# Mutating an antibody Fv against an acyl carrier protein

The target was an acyl carrier protein from Alphaproteobacteria.

Target sequence: MTDGEALYNITSIVRDQLDDEAIVLDMDTVATSVEGWDSLSHVRIMIAVEEEFGVKFRTSEIAGLKNVGDLVRLVKNRD

Starting VH and VL, each numbered sequentially: VH: QVQLQESGGDLVKPGGSLRLSCAASGFTVIYISMNWVRQAPGKGLEWLSSIFGRGGKINYADSVKGRFTISRDNAKNSLYLQMNSLRAEDTAVYYCARESIDPSAPGAFAYWGQGTLVTVSS VL: QSALTQPPSASGSPGQSVTISCTGTSSMVKYMGYVSWYQQHPGKAPKLMIYEATKRPSGVPDRFSGSKSGNTASLTVSGLQAEDEADYFCSSLAGRHIVVFGGGTKLTVL

The predicted pose of the binder on its target:
């Protein structure tokens, strides 16, 4: 799975969870810059990412995320 | 190199069934939205269905909802369209199409197969 | 019946410019930033020419350009050549992973 594939999937997940087809993410996007991405939707988004990629995140890994690129790297490193 | 190749088009009678296949190479079908689009002879393009994600989120156009079923086989990296209760107006070239991977280009089909012809006639 | 309306035909002479419109219903205004344009020669699969209303994929000549204003997207083909004679379709999102096509425009090069 490439960075591009991961970013594409994460973008689709965020659009679905926030009900906003216009959202465009890049590797540098910070959650707080995205309308509707707050502490409650963040939990839903993380659960949806875990389900889509078939992974489980530790709480420390979620807390350490700074941007979407960190999330891309986190899902890719789960071989 | 991304490639898509449809197969399974045939002549069938009204009320019949047919299954189309689309073999994909150069990418993995579960990571990107896969779509079926048709074109009746001398007519425009009509989007039919999409499938996306590991969970297989599916959408259908109203014209085929309840009659057509999109599916995929991840082990074969292939997309399918099961067509039931076929009608004369389903006569068309059927394409599989893949979205651009660019997140800014949702709904842009960057890759198409060459199509497979389905004829529904008595 | 499509939520996107195109003229059925357009024409121009070699070297001229032609503009093809794609007009959405009022409900489509929020999607007009996601218009794509496809070129289709007879017997061939569609080819993506423009995405995100204005962007060209690699390998598409810069004489193909896209624009939008309100609920209308436009494809402009400048410096018309014989090989530009084809059908042109616009498309846009109508929801998450849901797409709609315009009815198509037959471009004739005189």

All structures and binding effects described here were computed, and none was measured.

## Round 1: VH F52Y

With VH F52Y in CDR-H2, the antibody was predicted to bind more tightly than the starting design. The phenylalanine had packed against Y8, N9 and S12 on a helix of the target, whereas the tyrosine only grazed target S12 and D16.

Tyrosine keeps the aromatic ring and adds a hydroxyl, which may suit this polar stretch of helix. However, the new side chain made less contact than the old one, so the contacts did not explain the gain. The mutation was carried forward, and this variant became the parent sequence.

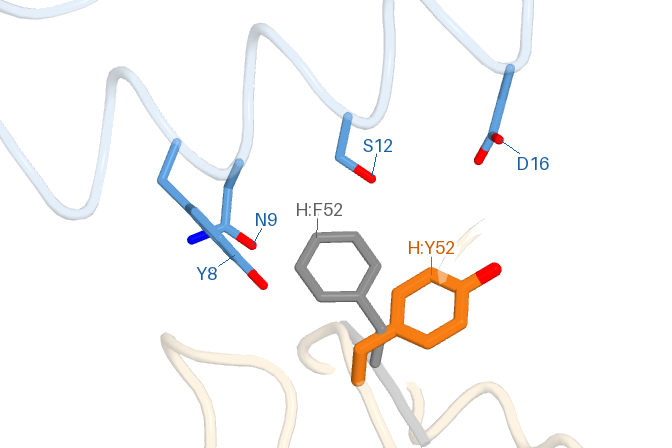
VH F52Y near target Y8, N9, S12 and D16, with the old side chain in gray, the new one in orange and target residues in blue. Throughout, dashed lines are the polar contacts of just the one model drawn; the description keeps to bonds found in a majority of the models.

## Round 2: VH I101T

The predicted effect of VH I101T, in CDR-H3, was negative. In the parent sequence, the isoleucine rested against target G4, E5 and Y8. Threonine still reached G4 and E5 but no longer packed against Y8. Elsewhere, VH Y52 gained a hydrogen bond to target N9.

A glycine in a helix leaves an open patch that a partner's side chain can cover, and here an aromatic ring lay one turn away. Threonine is branched like isoleucine but smaller and more polar, so it probably covered this surface less well. I101 was retained.

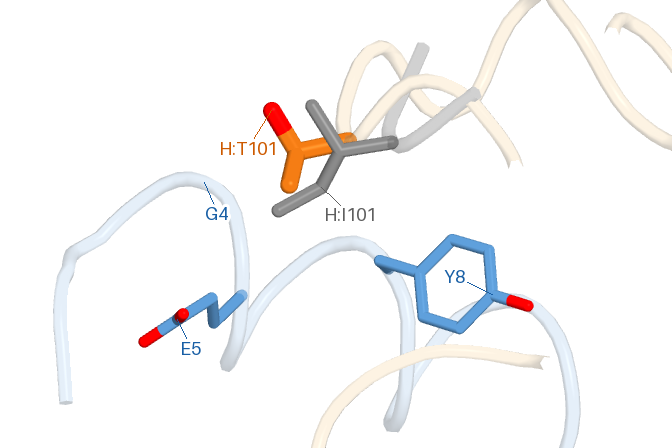
VH I101T with target G4, E5 and Y8.

## Round 3: VH S100M

VH S100M, at the neighboring CDR-H3 position, made the antibody less likely to bind, by the model. Both serine and methionine had only marginal contact with target Y8, so the longer side chain added no useful packing. Meanwhile, VH I101 lost its own contact with Y8.

The extra bulk may have shifted the loop, which would illustrate how a residue with little direct role can still disturb a neighbor. The parent sequence kept its serine.

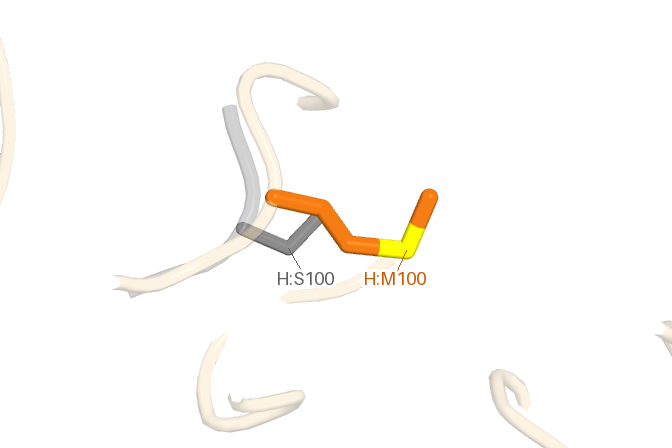
VH S100M, with no target residue close enough to be drawn.

## Round 4: VL R96D

Predicted binding was far weaker with VL R96D in CDR-L3. The arginine had formed salt bridges with target D16 and D19 and packed against D16 and E21, an acidic cluster where the helix gives way to a loop. With aspartate, the model could not place the antibody on the target reliably, so there were no new contacts to interpret.

The likely cause was charge reversal: a short, negative side chain can neither replace those salt bridges nor sit comfortably among other carboxylates. The mutation was discarded.

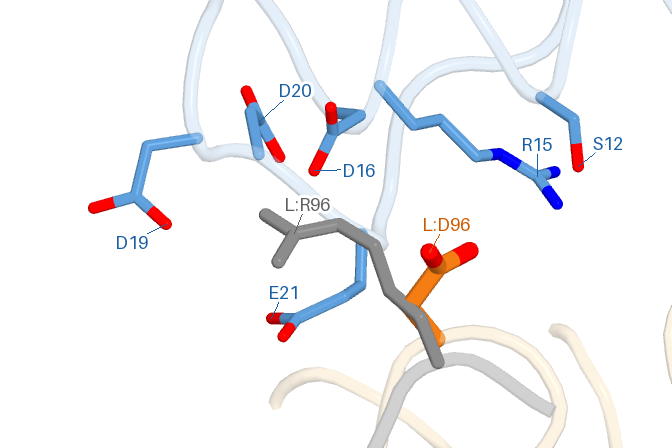
VL R96D with target S12, R15, D16, D19, D20 and E21.

## Round 5: VL Y34F

VL Y34F, in CDR-L1, gave higher predicted affinity. In the parent sequence, the tyrosine made a hydrogen bond to the backbone of target E21. Phenylalanine gave up that bond and packed against A22 in the same target loop.

A hydroxyl at an interface must shed water to form its bond, so the net benefit can be small. A plain aromatic ring against alanine's methyl group may have been the better match. F34 joined VH Y52 in the new parent sequence.

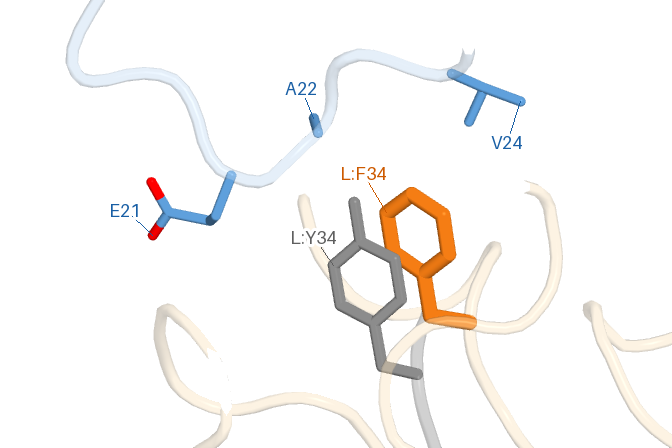
VL Y34F with target E21, A22 and V24.

## Round 6: VL H97Q

The variant carrying VL H97Q in CDR-L3 was predicted to bind more weakly. Histidine had formed a hydrogen bond with target S12, while glutamine merely brushed target E21. VL Y31 also lost its hydrogen bond and packing with E21. New contacts appeared, from VH R54 to target F53 and the E52 backbone and from VL R96 to target D19, but evidently did not compensate.

Glutamine can also form hydrogen bonds, but the more rigid histidine may have held its polar atoms in a better position for S12. H97 stayed.

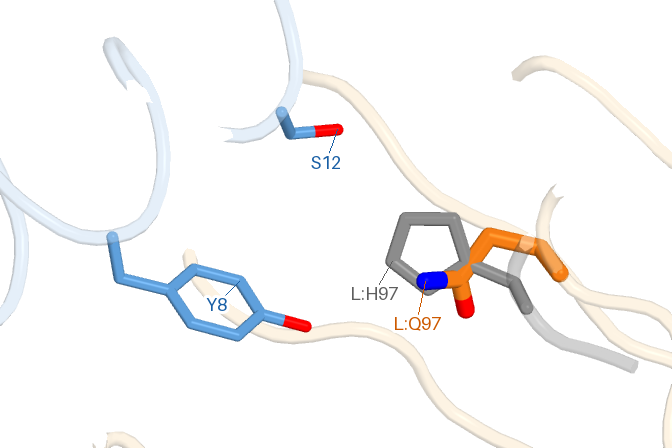
VL H97Q with target Y8 and S12.

## Round 7: VL R96K

Predicted affinity was lower with VL R96K. Lysine preserved the packing and salt bridge with target D16 but lost arginine's contacts with D19 and E21. In VH, K57 lost its salt bridge to target D16, E99 its packing on Y8 and I101 its packing on G4, although I32 gained contact with E5.

The penalty was smaller than with aspartate, suggesting that positive charge supplied part of what this position needed. Arginine's broad guanidinium group can span neighboring carboxylates more readily than lysine's compact amino group, which may account for the rest. The parent sequence was unchanged.

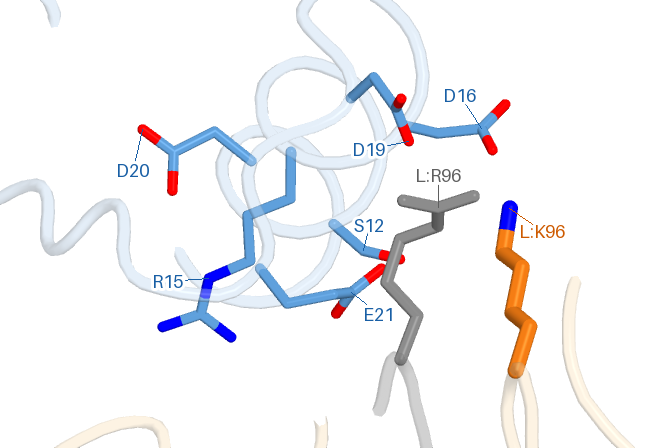
VL R96K with target S12, R15, D16, D19, D20 and E21.

## Round 8: VL R96G

VL R96G had a strongly negative predicted effect. With the side chain gone, the salt bridges to target D16 and D19 disappeared, leaving only a glancing contact with E21. The pose changed too: the backbones of VL G95 and H97 formed hydrogen bonds with target E21, while VL Y31 lost its bond to that residue. VH P103 lost its packing on target T11 and its backbone hydrogen bond to R15.

Since glycine adds no negative charge, repulsion was not needed for a large penalty. Losing the arginine appeared sufficient, perhaps compounded by a more flexible loop. The mutation was dropped.

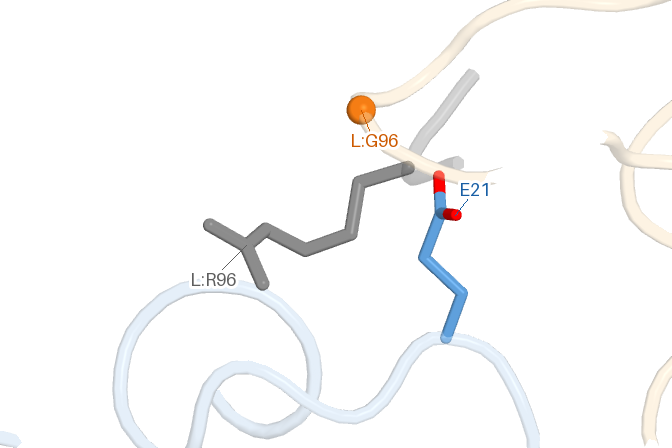
VL R96G near target E21, with the old binder laid onto the new pose.

## Round 9: VL R96Y

With VL R96Y, the antibody was much less likely to bind, according to the model. Tyrosine packed against target S12 and D16 and made hydrogen bonds to the side chain and backbone of S12. These replaced arginine's salt bridges with D16 and D19 and its packing on E21.

Bulk and neutral hydrogen bonds thus seemed a poor substitute for charge. Every replacement lacking a positive charge had fared much worse than the parent sequence, and even lysine had fallen short. R96 remained in place.

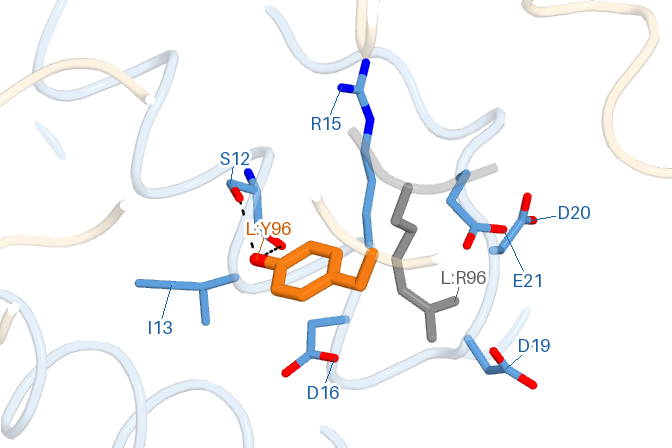
VL R96Y with target S12, I13, R15, D16, D19, D20 and E21.

## Round 10: VH Y31S

VH Y31S, in CDR-H1, weakened predicted binding. The backbone hydrogen bond to target N9 survived, as it did not require the tyrosine side chain, but packing against target M1 and E5 was lost. VH E99 also stopped packing on target Y8, and VL Y31 lost its contacts with target E21, while VH R54 gained a hydrogen bond to the backbone of target E52.

Serine was probably too small to cover the surface near the target's N terminus that the ring had occupied. The tyrosine was kept.

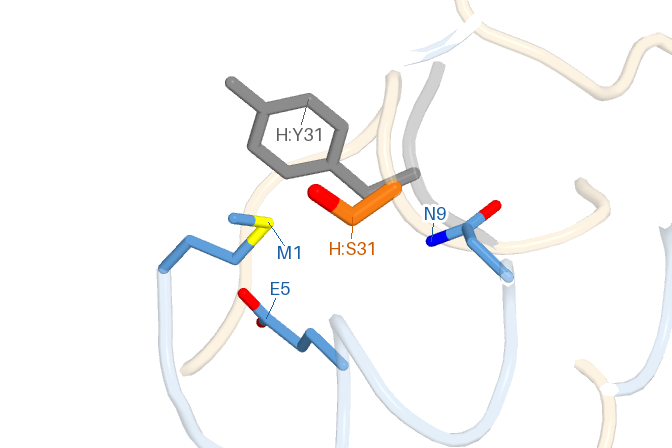
VH Y31S with target M1, E5 and N9.

## Round 11: VH G55L

Predicted binding was stronger with VH G55L in CDR-H2. Glycine had made no consistent contact with the target, whereas leucine packed against E51 and E52 on another target helix. Its neighbors gained contacts as well: VH R54 formed a hydrogen bond to the E52 backbone, and VH K57 formed a salt bridge with E52.

Although glutamate is charged at its tip, its methylene groups offer a surface for nonpolar packing. Leucine may have used that surface while steadying the loop beside the helix. L55 was added to the parent sequence.

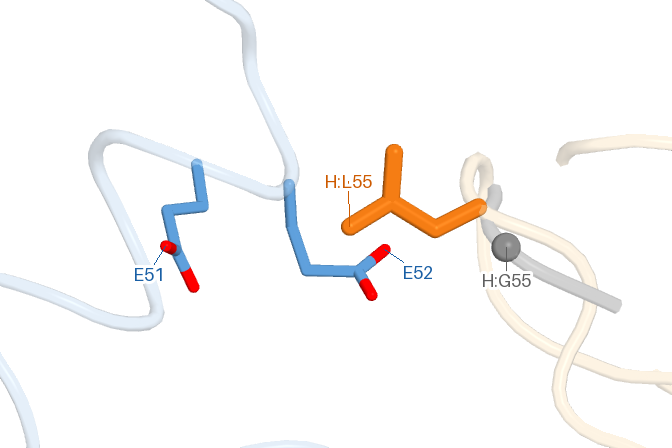
VH G55L with target E51 and E52.

## Round 12: VL I98T

VL I98T, in CDR-L3, left predicted affinity about the same. Neither isoleucine nor threonine touched the target consistently. A hydrogen bond appeared in the other chain, between VH R54 and the backbone of target E51, without a clear benefit.

The same substitution had been unfavorable at VH I101, where the side chain lay against the target. Here there was no such packing to lose, which probably explained the tolerance. The mutation was not carried forward.

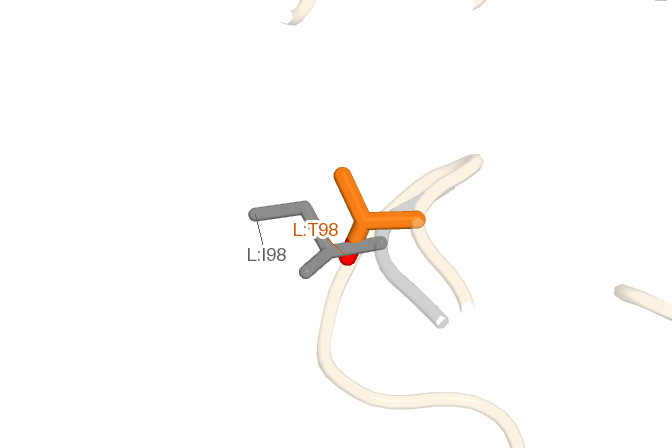
VL I98T, with no target residue near enough to be shown.

## Round 13: VH P106R

The predicted effect of VH P106R, in CDR-H3, was roughly neutral. Proline had packed against target R15. Arginine kept that packing and added hydrogen bonds to the backbone of target E21 and A22, but it also brought a positive charge close to R15. In CDR-H2, VH L55 lost its packing on target E52, and VH K57 lost its salt bridge to the same residue.

The new hydrogen bonds may have been offset by repulsion and by those losses. Even on an acidic target, the value of an arginine appeared to depend on its immediate neighbors. The parent sequence kept P106.

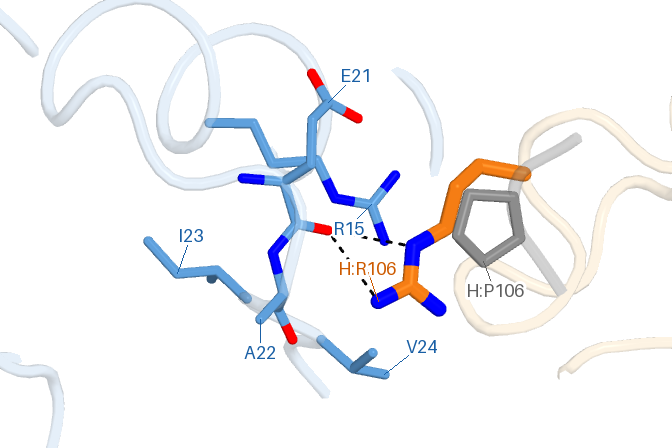
VH P106R with target R15, E21, A22, I23 and V24.

## Round 14: VH K57R

With VH K57R in CDR-H2, the antibody was predicted to bind about as tightly as the parent sequence. Lysine had formed salt bridges with target D16 and E52, while arginine retained only the one with E52. VH R54 gained a hydrogen bond to the backbone of target E51.

Unlike VL position 96, this site accepted either basic residue, perhaps because the link to D16 contributed little or was balanced by the new bond. K57 was retained.

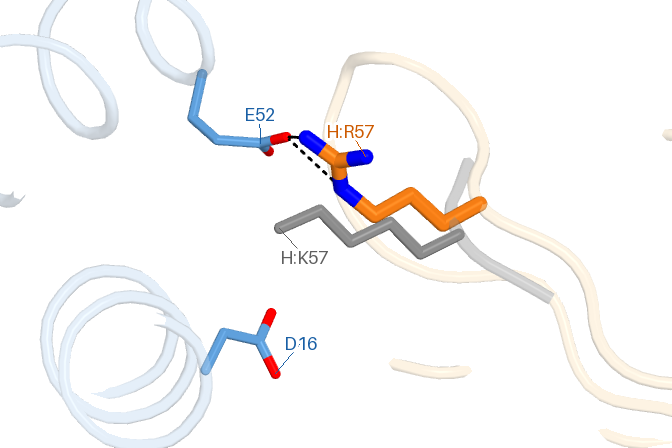
VH K57R with target D16 and E52.

## Round 15: VH I101S

VH I101S lowered predicted affinity. Where isoleucine had packed against target G4, E5 and Y8, serine only skimmed G4 and Y8.

This agreed with the threonine result. Both smaller, polar side chains gave up packing on Y8, suggesting that the position needed nonpolar bulk, although size and polarity were not tested separately. The mutation was rejected.

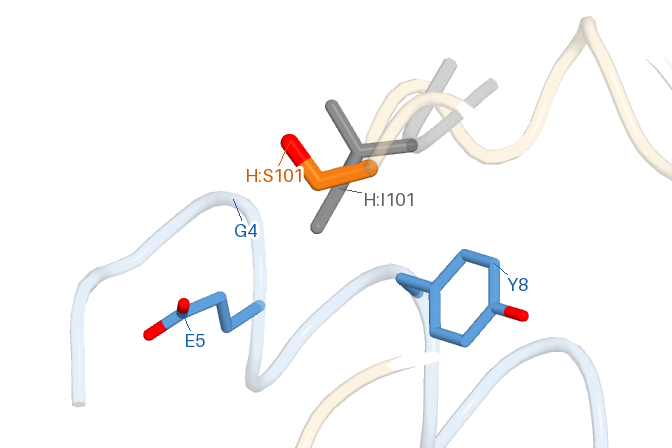
VH I101S with target G4, E5 and Y8.

## The final design: VH F52Y/G55L and VL Y34F

The best design was the parent sequence established in round 11. It was predicted to bind much more tightly than the starting antibody, and its modelled interface was of moderate confidence.

Final sequence: VH: QVQLQESGGDLVKPGGSLRLSCAASGFTVIYISMNWVRQAPGKGLEWLSSIYGRLGKINYADSVKGRFTISRDNAKNSLYLQMNSLRAEDTAVYYCARESIDPSAPGAFAYWGQGTLVTVSS VL: QSALTQPPSASGSPGQSVTISCTGTSSMVKYMGFVSWYQQHPGKAPKLMIYEATKRPSGVPDRFSGSKSGNTASLTVSGLQAEDEADYFCSSLAGRHIVVFGGGTKLTVL

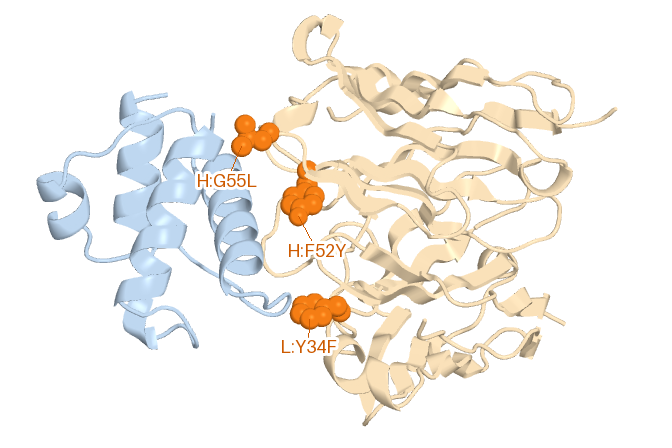
The whole final complex, with the target in pale blue, the binder in pale orange and the side chains that differ from the start as orange spheres.

## What this target wants from a binder

The predictions favored, above all, an arginine at VL 96 facing the target's acidic D16, D19 and E21. Along the target's first helix, they favored a large ring at VH 31 against M1 and E5, isoleucine at VH 101 over G4, E5 and Y8, and histidine at VL 97 bonded to S12. VH S33, E99 and P103 also engaged this helix, and VH R54 held target E52 and F53, but these positions were never varied.

Predicted gains came from leucine at VH 55 against target E51 and E52, phenylalanine at VL 34 against target A22, and tyrosine at VH 52, whose advantage remained unexplained. Lysine and arginine served about equally at VH 57, and neither VL I98T nor VH P106R made a clear difference.

The model disfavored replacing VL R96, especially with a neutral or acidic residue. It also argued against small polar side chains at VH 31 and 101, glutamine at VL 97, and methionine at VH 100, where added bulk found no new surface to pack against.